# Tuning an antibody Fv against a bacterial methyltransferase

The starting design is an antibody Fv that sits across helices and loops of an S-adenosyl-L-methionine methyltransferase from Hyphomicrobiales. Every structure here is predicted, and every binding outcome is computed from those structures rather than measured.

Target: MSRLDSFIRRMSAQRDLLDHAAGLVDGVAGPVIELGLGSGRTYDHLKARLPGREVFVFDTLFSTVAIDQLPDREHMVLGDIRDTLPFCLPRIKLPAALLHNDIGAGDDTVNAATEAWLAPIVPGLMAPGGLVVTSFTMDLPGYELLDVPASIPAGRYYLYRAPV

Starting design: VH: EVQLVESGGGLVQPGGSLRLSCAASGFTFRISTMNWVRQAPGKGLEWVGQIRSEFSGYTTHYAESVKGRFTISRDDSKNSLYLQMNSLKTEDTAVYYCARLDPLYPGLEYWGQGTTVTVSS VL: DIVMTQTPLSLSVTPGQPASISCKSSQSLLNSYGINLLNWVLQKPGQSPQRLIYEASYRDSGVPDRFSGSGSGTDFTLKISRVEAEDVGVYYCMQVNLPYTFGQGTKLEIK

Backbone model:
């Protein structure tokens, strides 16, 4: 498998899961939290699939990649996510209907370290019945692990639903 | 509402040690990044260092002028920030402020009243 | 370390007249999101510092609209449209990339 093939598979799986989550989130009030902007591709997709919802993007103060789709300032929360995310409810105004964790790495040790600080923050941010989409497992007490679309390889992405 | 109250300043001889405290209230201290800033008599402001929250593993950063001599710590159960100052020099004479980093709009949003440290023979 | 240079270092202003303070940084403070990581801080006589402006141009809560910040990249300006007696003090620009650094300060006095 080439690096290009791997990239296409990852992007297709991510799109398919976000499309699935967009369908499941219908009827849950609240904005979308996007952890990690990158070039803005998933931000752009979320806005297209969820056209009535605000999407708030969390990323570091400096990008290392070219940004194709830049949110306006009111929808960018910039700084180390460990510092910004715990304080975000007044900024996003409502508990989130959907949180997309796009800060996963290709290294299980790095992802485990990220999960250790991220998982405790997430439940306080989520609307009842809200969805968490993530590339690595998270210990979310009381959350239900949902099936992902059959097109997504096992162990690639995970979908959790907050209790109601 | 938000209060930051520094204490522990005083007179100390060069080479001595002193520990400053900052008591916080009116905000969630445990999740906040906290800073020390100092101001020598008749001089401008100089950032001393910071300590991040438990989510970063309490990571610290220091200005080069104090690195190796000063240690920032915190006790989240007491809503308290500390500055341990060792090997003090006359140029460490200053008013020391604690300040909270604004987590959403970078900068020092809230400042304490300051505590005075004088290092002289 | 990013060096912050303020001019003038001292300013004496007749009440009701404008004031302008320049701040230059040794490196651009404009990040890849188009945001300038610059603060303005005021220290009134006998008081602790207080933030006035964040992200070069946004007033902090409670700051009068006679204060305005402008500039981008390496060149920044704080303006007071009509100076009042309560505006006396020392004004610092501050950049917020670690390690944080301040300008030398500009002392504003009423004449």
């Amino acid at each position: 498998m080439s690096r290009l093939d791997s990239f296409i598979r990852r992007m297709s799986a991510q799109r398919d899961l976000l499309d699935h989550a967009a369908g499941l989130v219908d009827g849950v009030a609240g904005p979308v939290i996007e952890l990690g902007l990158g070039s803005g591709r998933t931000y752009d997709h979320l806005k297209a699939r969820l056209p009535g919802r605000e999407v708030f993007v969390f990323d570091t103060l400096f990008s290392t990649v070219a940004i194709d789709q830049l949110p306006d300032r009111e929808h960018m929360v910039l700084g180390d996510i460990r510092d910004t995310l715990p304080f975000c409810l007044p900024r996003i105004k409502l508990p989130a209907a959907l949180l997309h964790n796009d800060i996963g790495a290709g290294d299980d040790t790095v992802n485990a370290a990220t999960e250790a600080w991220l998982a405790p923050i997430v439940p306080g941010l989520m609307a009842p019945g809200g969805l968490v989409v993530t590339s690595f497992t998270m210990d979310l007490p009381g959350y239900e692990l949902l099936d992902v679309p059959a097109s997504i390889p096992a162990g690639r992405y995970y979908l959790y639903r907050a209790p109601v | 509402e938000v209060q930051l109250v520094e204490s522990g300043g005083g007179l100390v001889q060069p080479g001595g040690s002193l520990r400053l405290s900052c008591a916080a209230s009116g905000f969630t201290f445990r999740i906040s990044t906290m800073n020390w800033v100092r101001q020598a008599p008749g001089k401008g402001l100089e950032w001393v260092g910071q300590i991040r929250s438990e989510f970063s593993g309490y990571t610290t950063h220091y200005a080069e002028s104090v690195k190796g001599r000063f240690t920032i710590s915190r006790d989240d159960s007491k809503n308290s920030l500390y500055l341990q100052m060792n090997s003090l020099k006359t140029e460490d004479t200053a008013v020391y402020y604690c300040a909270r980093l604004d987590p959403l709009y970078p900068g020092l949003e809230y400042w304490g009243q300051g505590t005075t440290v004088t290092v002289s023979s | 370390d990013i060096v912050m240079t303020q001019t003038p270092l001292s300013l004496s202003v007749t009440p009701g007249q404008p004031a302008s303070i320049s701040c230059k940084s040794s490196q651009s403070l404009l990040n890849s999101y188009g945001i300038n990581l610059l603060n303005w801080v005021l220290q009134k006589p006998g008081q602790s510092p207080q933030r006035l402006i964040y992200e070069a141009s946004y007033r902090d809560s409670g700051v009068p609209d006679r204060f305005s910040g402008s500039g981008s990249g390496t060149d920044f300006t704080l303006k007071i449209s009509r100076v009042e007696a309560e505006d006396v003090g020392v004004y610092y620009c501050m950049q917020v990339n670690l390690p944080y650094t301040f300008g030398q300060g500009t002392k504003l006095e009423i004449k």

Binder residues carry the prefix VH or VL and are numbered sequentially along each chain, not by an antibody scheme.

The heavy chain covers the region around target R82 to R91. VH R52 forms salt bridges with target D80 and D83, though it also lies near the positive target R82, and VH T33 hydrogen-bonds to target D83. VH I31 and VH P103 rest against target F87, while VH F55 lies on target R82, P86 and I121. VH L104 touches target T84, and VH Y105 reaches target R73 and R91.

The light chain holds the loop around target L61 to S63. VL Y33 nestles among target L37, L61, F62, S63, I67, L70, M76 and L78 and hydrogen-bonds to target D59. Nearby, VL E55 pairs with target R73.

Each trial mutates the best design so far, called the reference, and is compared with it.

## 1. VH L104V/VL N31D

When you put VH L104V/VL N31D into the binder, predicted affinity falls sharply. In the reference, VH L104 leans on target T84, while VL N31 hydrogen-bonds to the backbone of target L61 and touches F62. Valine shortens the nonpolar reach, and aspartate replaces an amide that can donate a hydrogen bond with a charged group that cannot. Either could hurt, but the variant has no reliable pose to inspect. Neither mutation is kept.

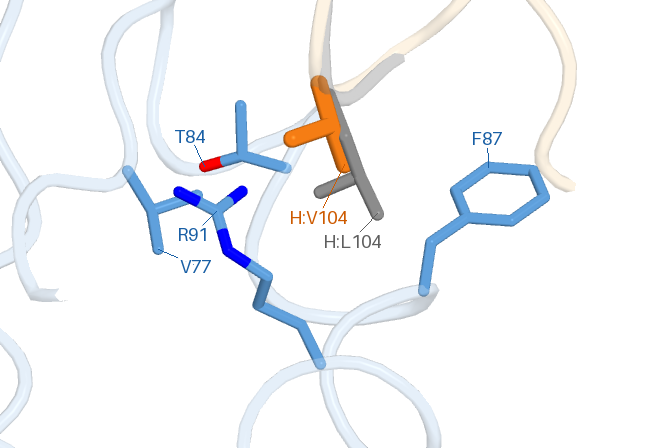
VH L104V, laid onto the earlier design's pose near target V77, T84, F87 and R91, with the old side chain gray, the new one orange and target residues blue. Here and below, any dashes link polar atoms that lie close in one sampled model; a bond that most other predictions lack is treated as absent in the text.

## 2. VH S56P/VH Y105F

VH S56P/VH Y105F leaves the Fv a much weaker predicted binder. VH S56 only grazes target R82 in the reference, whereas VH Y105 lies against target R73 and R91 and hydrogen-bonds to the latter. Phenylalanine keeps the ring but lacks the hydroxyl, and proline may distort CDR-H2 by constraining its backbone. The variant cannot be placed with confidence, so both explanations stay open. The reference is unchanged.

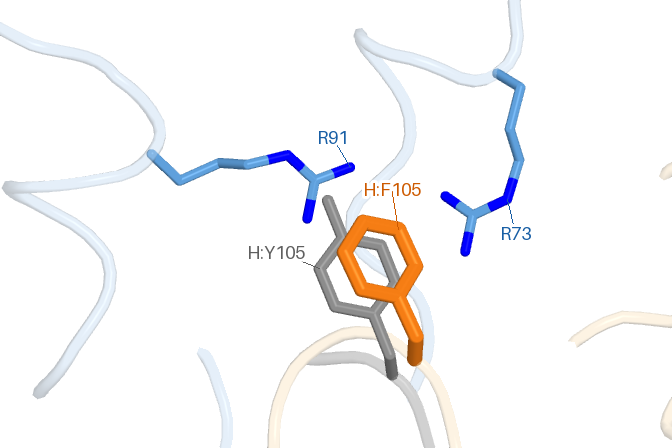
VH Y105F beside target R73 and R91.

## 3. VH Y105W/VL Y33M

What VH Y105W/VL Y33M does to modelled binding is reduce it greatly. VL Y33 suits its largely hydrophobic pocket by offering both a broad ring and a hydroxyl for target D59, and methionine offers neither. Tryptophan at VH 105 changes the size and hydrogen-bonding geometry next to target R91. No dependable pose emerges, and the loss cannot be assigned to one mutation. Both are dropped.

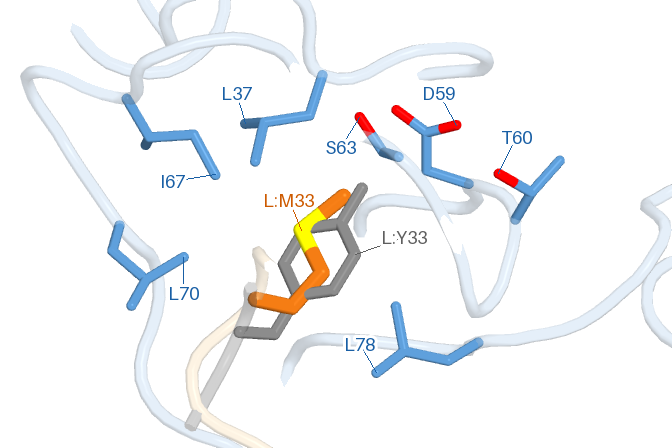
VL Y33M among target L37, D59, T60, S63, I67, L70 and L78.

## 4. VH T33R

Applied to the reference, VH T33R strongly disfavors predicted binding. This CDR-H1 threonine hydrogen-bonds to target D83, so arginine might seem to promise a salt bridge. However, VH R52 already pairs with that aspartate, and another long, positive side chain could crowd or repel it. This is only an inference, since the variant finds no trustworthy pose. The mutation is discarded.

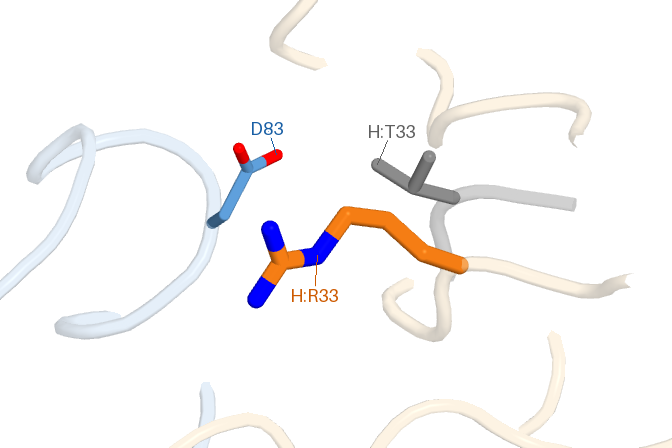
VH T33R beside target D83.

## 5. VL S32Y

When you put VL S32Y into the binder, computed affinity drops steeply. The serine, in CDR-L1, hydrogen-bonds to the backbone of target S63, right beside the pocket occupied by VL Y33. Such a close approach probably leaves little room for a ring, although the variant's placement is too uncertain to show a clash. The starting design remains the reference.

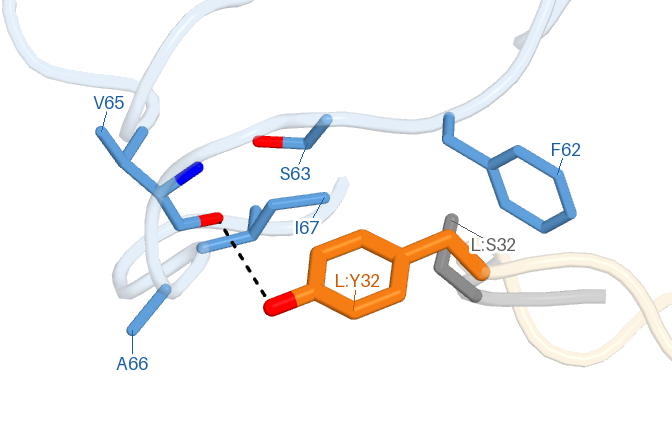
VL S32Y near target F62, S63, V65, A66 and I67.

## 6. VH E54I/VH F55L

VH E54I/VH F55L makes the Fv a much stronger predicted binder. In CDR-H2, VH 54 has no steady target contact as either glutamate or isoleucine. Leucine at VH 55 keeps phenylalanine's contacts with target R82 and I121 but lets go of P86, as does VH I31. Meanwhile VH S56 gains a hydrogen bond to target R82, VH L104 meets target R91, and VL Y33 settles against target D59.

The smaller side chain may let the Fv seat better, or removing the charge may alter the loop. The trial does not separate these effects, and both mutations enter the new reference.

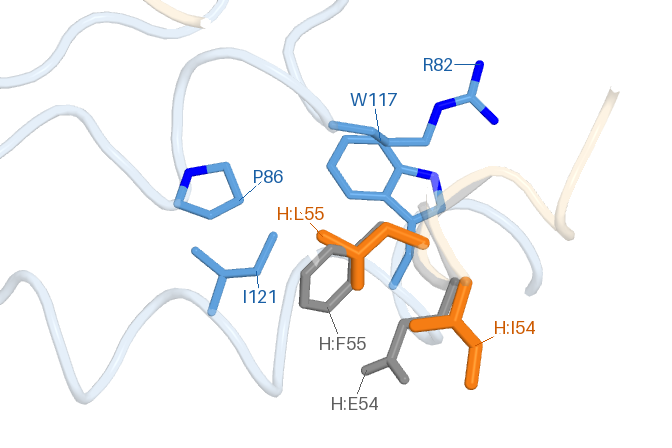
VH E54I/VH F55L with target R82, P86, W117 and I121.

## 7. VH L104F

Relative to the new reference, VH L104F reduces predicted binding. This CDR-H3 leucine now lies against target F87, C88 and R91, with its backbone hydrogen-bonded to that arginine. Phenylalanine keeps those neighbors and adds target V77, but its backbone bond moves to target R73. Despite some gains elsewhere, VL Y58 loses target R73 and VL N97 loses target F62. The ring seems to shift the interface, so added contacts need not mean a better fit. Leucine stays.

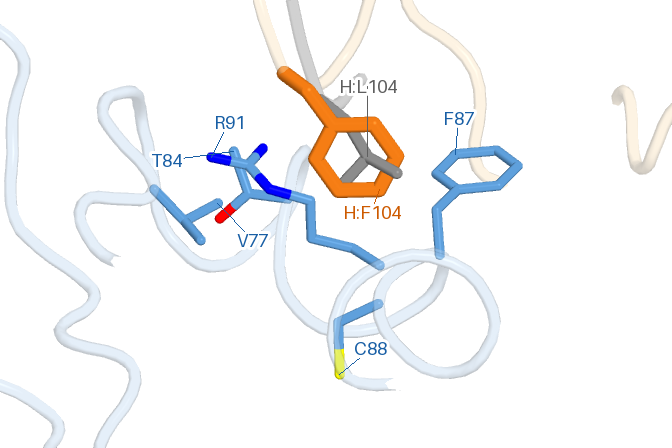
VH L104F among target V77, T84, F87, C88 and R91.

## 8. VL N31W

Applied to the reference, VL N31W heavily disfavors modelled binding. Tryptophan still touches target F62 but loses asparagine's hydrogen bond to the backbone of target L61. VL S32 picks up a bond to that backbone, while across the interface VH S56 leaves target R82 and VH L104 leaves target F87. A small amide here plausibly helps keep the whole Fv aligned. The mutation is not kept.

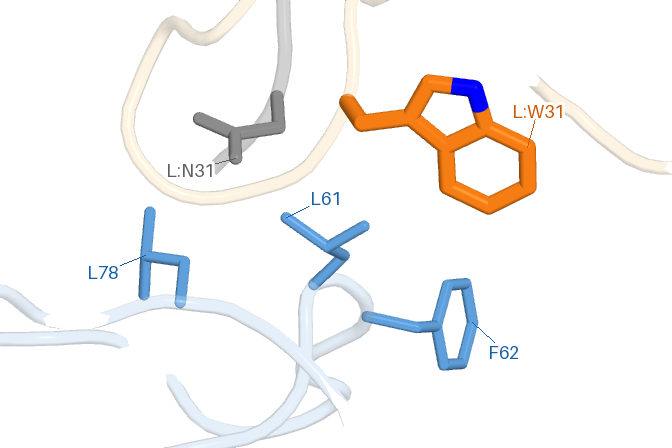
VL N31W beside target L61, F62 and L78.

## 9. VH S32Q/VH L55F

When you put VH S32Q/VH L55F into the binder, predicted affinity falls a long way. Glutamine at VH 32 rests on target F87, which serine only brushes. The restored VH F55 touches target P86 and I121 but not R82. VH S56 also loses target R82, and VH L104 loses its backbone bond to target R91. This partly undoes the contact changes of trial 6 and suggests that leucine suits VH 55, though the glutamine may share the blame. The reference stands.

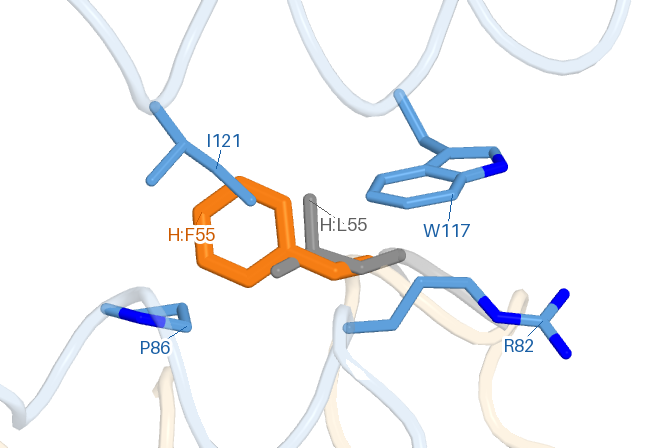
VH L55F with target R82, P86, W117 and I121.

## 10. VH I31L

VH I31L leaves the Fv a stronger predicted binder. Both isomers contact target F87, but with leucine present, VH T28 reaches that ring too. Moving the side-chain branch one carbon away from the backbone may let CDR-H1 fit more closely around the aromatic surface. The mutation joins the reference.

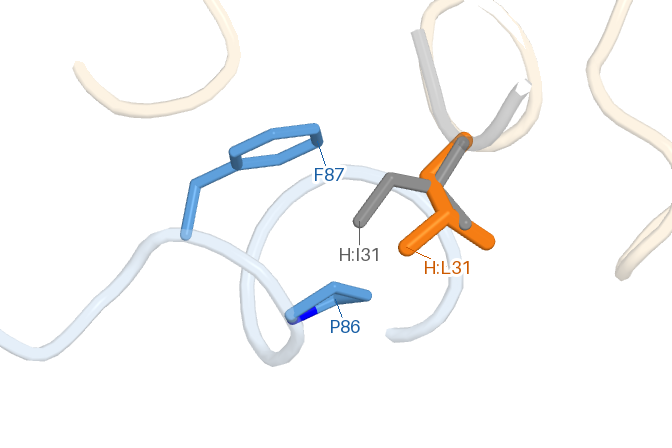
VH I31L beside target P86 and F87.

## 11. VH R30S

What VH R30S does to computed binding is essentially nothing. Neither arginine nor serine holds a steady target contact at this CDR-H1 position, which probably explains why a large change in size and charge is tolerated. The reference keeps its arginine.

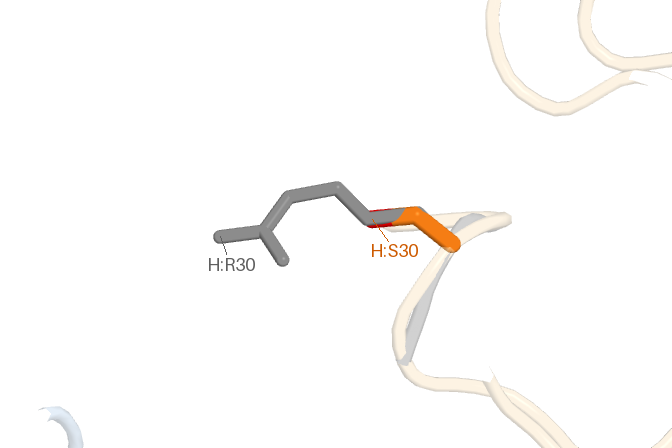
VH R30S, with no target residue close enough to draw.

## 12. VH T33V

Applied to the reference, VH T33V favors predicted binding. Valine has nearly the shape of threonine, with a methyl in place of the hydroxyl, and it sits against target D83 without the hydrogen bond. The contacts alone do not explain the gain. With VH R52 already pairing with that aspartate, the hydroxyl may repay too little of the cost of shedding its water. Together with trial 4, this suggests that compact shape matters more here than polarity. Valine is carried forward.

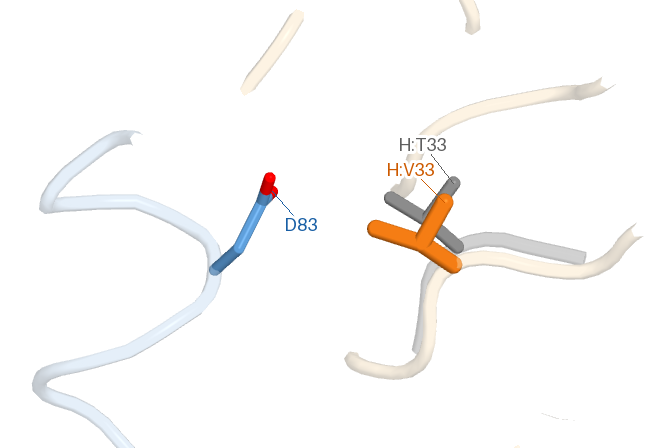
VH T33V beside target D83.

## 13. VH L31I

When you put VH L31I into the binder, expected affinity falls. Isoleucine touches target P86 as well as F87, but VH T28 loses target F87, VH R52 lies less closely on target D80, and VH L104 loses its backbone bond to target R91. This reversal supports trial 10, now with VH V33 present. Leucine is retained.

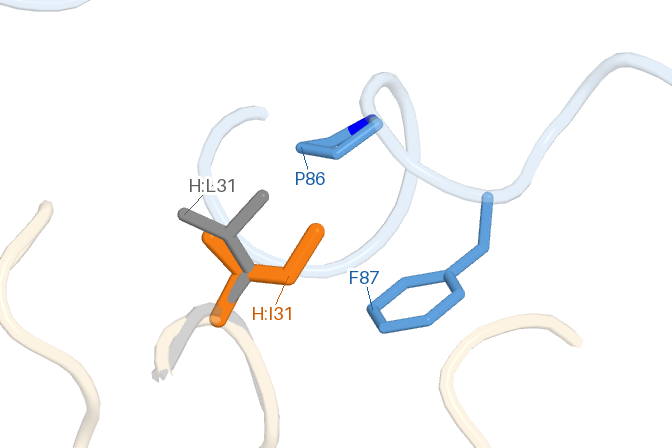
VH L31I beside target P86 and F87.

## 14. VH Y105E/VL E55D

VH Y105E/VL E55D leaves the Fv a far weaker predicted binder. Glutamate at VH 105 trades tyrosine's close contact and hydrogen bond with target R91 for a salt bridge, and the shorter VL D55 still pairs with target R73. Although the charges match, CDR-H3 changes partners: VH L104 leaves target R91 for L61, R73 and L78, and VH P103 loses target F87. The missing ring or the shorter acid could cause this shift. Neither mutation is kept.

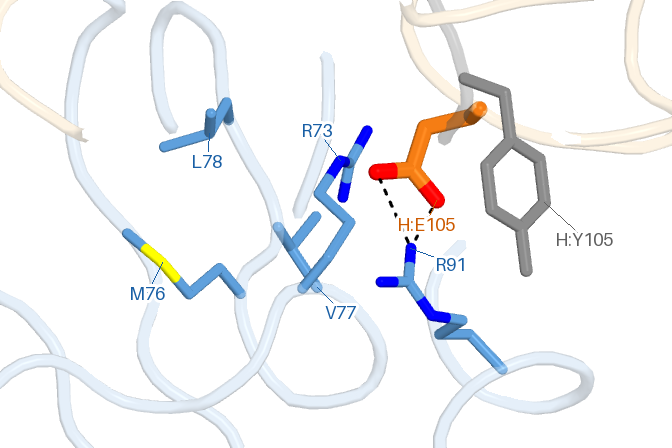
VH Y105E near target R73, M76, V77, L78 and R91.

## The resulting design and what the target wants

The best design carries VH I31L/T33V/E54I/F55L with an unchanged VL. It has a confidently modelled interface and is predicted to bind far better than the start.

Final design: VH: EVQLVESGGGLVQPGGSLRLSCAASGFTFRLSVMNWVRQAPGKGLEWVGQIRSILSGYTTHYAESVKGRFTISRDDSKNSLYLQMNSLKTEDTAVYYCARLDPLYPGLEYWGQGTTVTVSS VL: DIVMTQTPLSLSVTPGQPASISCKSSQSLLNSYGINLLNWVLQKPGQSPQRLIYEASYRDSGVPDRFSGSGSGTDFTLKISRVEAEDVGVYYCMQVNLPYTFGQGTKLEIK

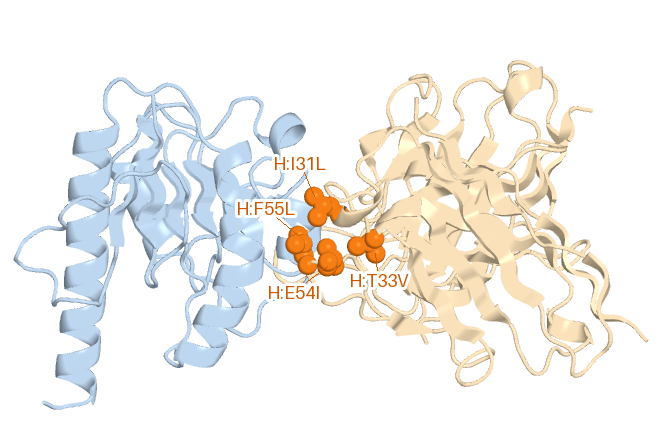
The whole final complex, with the target pale blue, the binder pale orange and side chains that differ from the start as orange spheres.

In the light chain, the predictions favor keeping VL Y33 in the hydrophobic pocket by target D59, the small polar VL N31 and S32 against the backbone of target L61 and S63, and VL E55 opposite target R73. VL 33 and 55 are mutated only in pairs, so their case rests partly on contacts.

In the heavy chain, they favor leucines at VH 31 and 104 around target F87, and a compact valine at VH 33 by target D83. The untested VH R52 supplies the salt bridges to target D80 and D83. Paired trials also support leucine at VH 55, alongside VH I54, facing target R82, W117 and I121, as well as VH S56 bonded to target R82 and VH Y105 against target R91.

The predictions discourage bulky rings at VL 31, VL 32 and VH 104, and arginine at VH 33. They also caution against gaining a local contact or salt bridge while loosening the hold on target R82 or R91. This surface appears to reward modest changes in aliphatic shape that leave both chains well seated.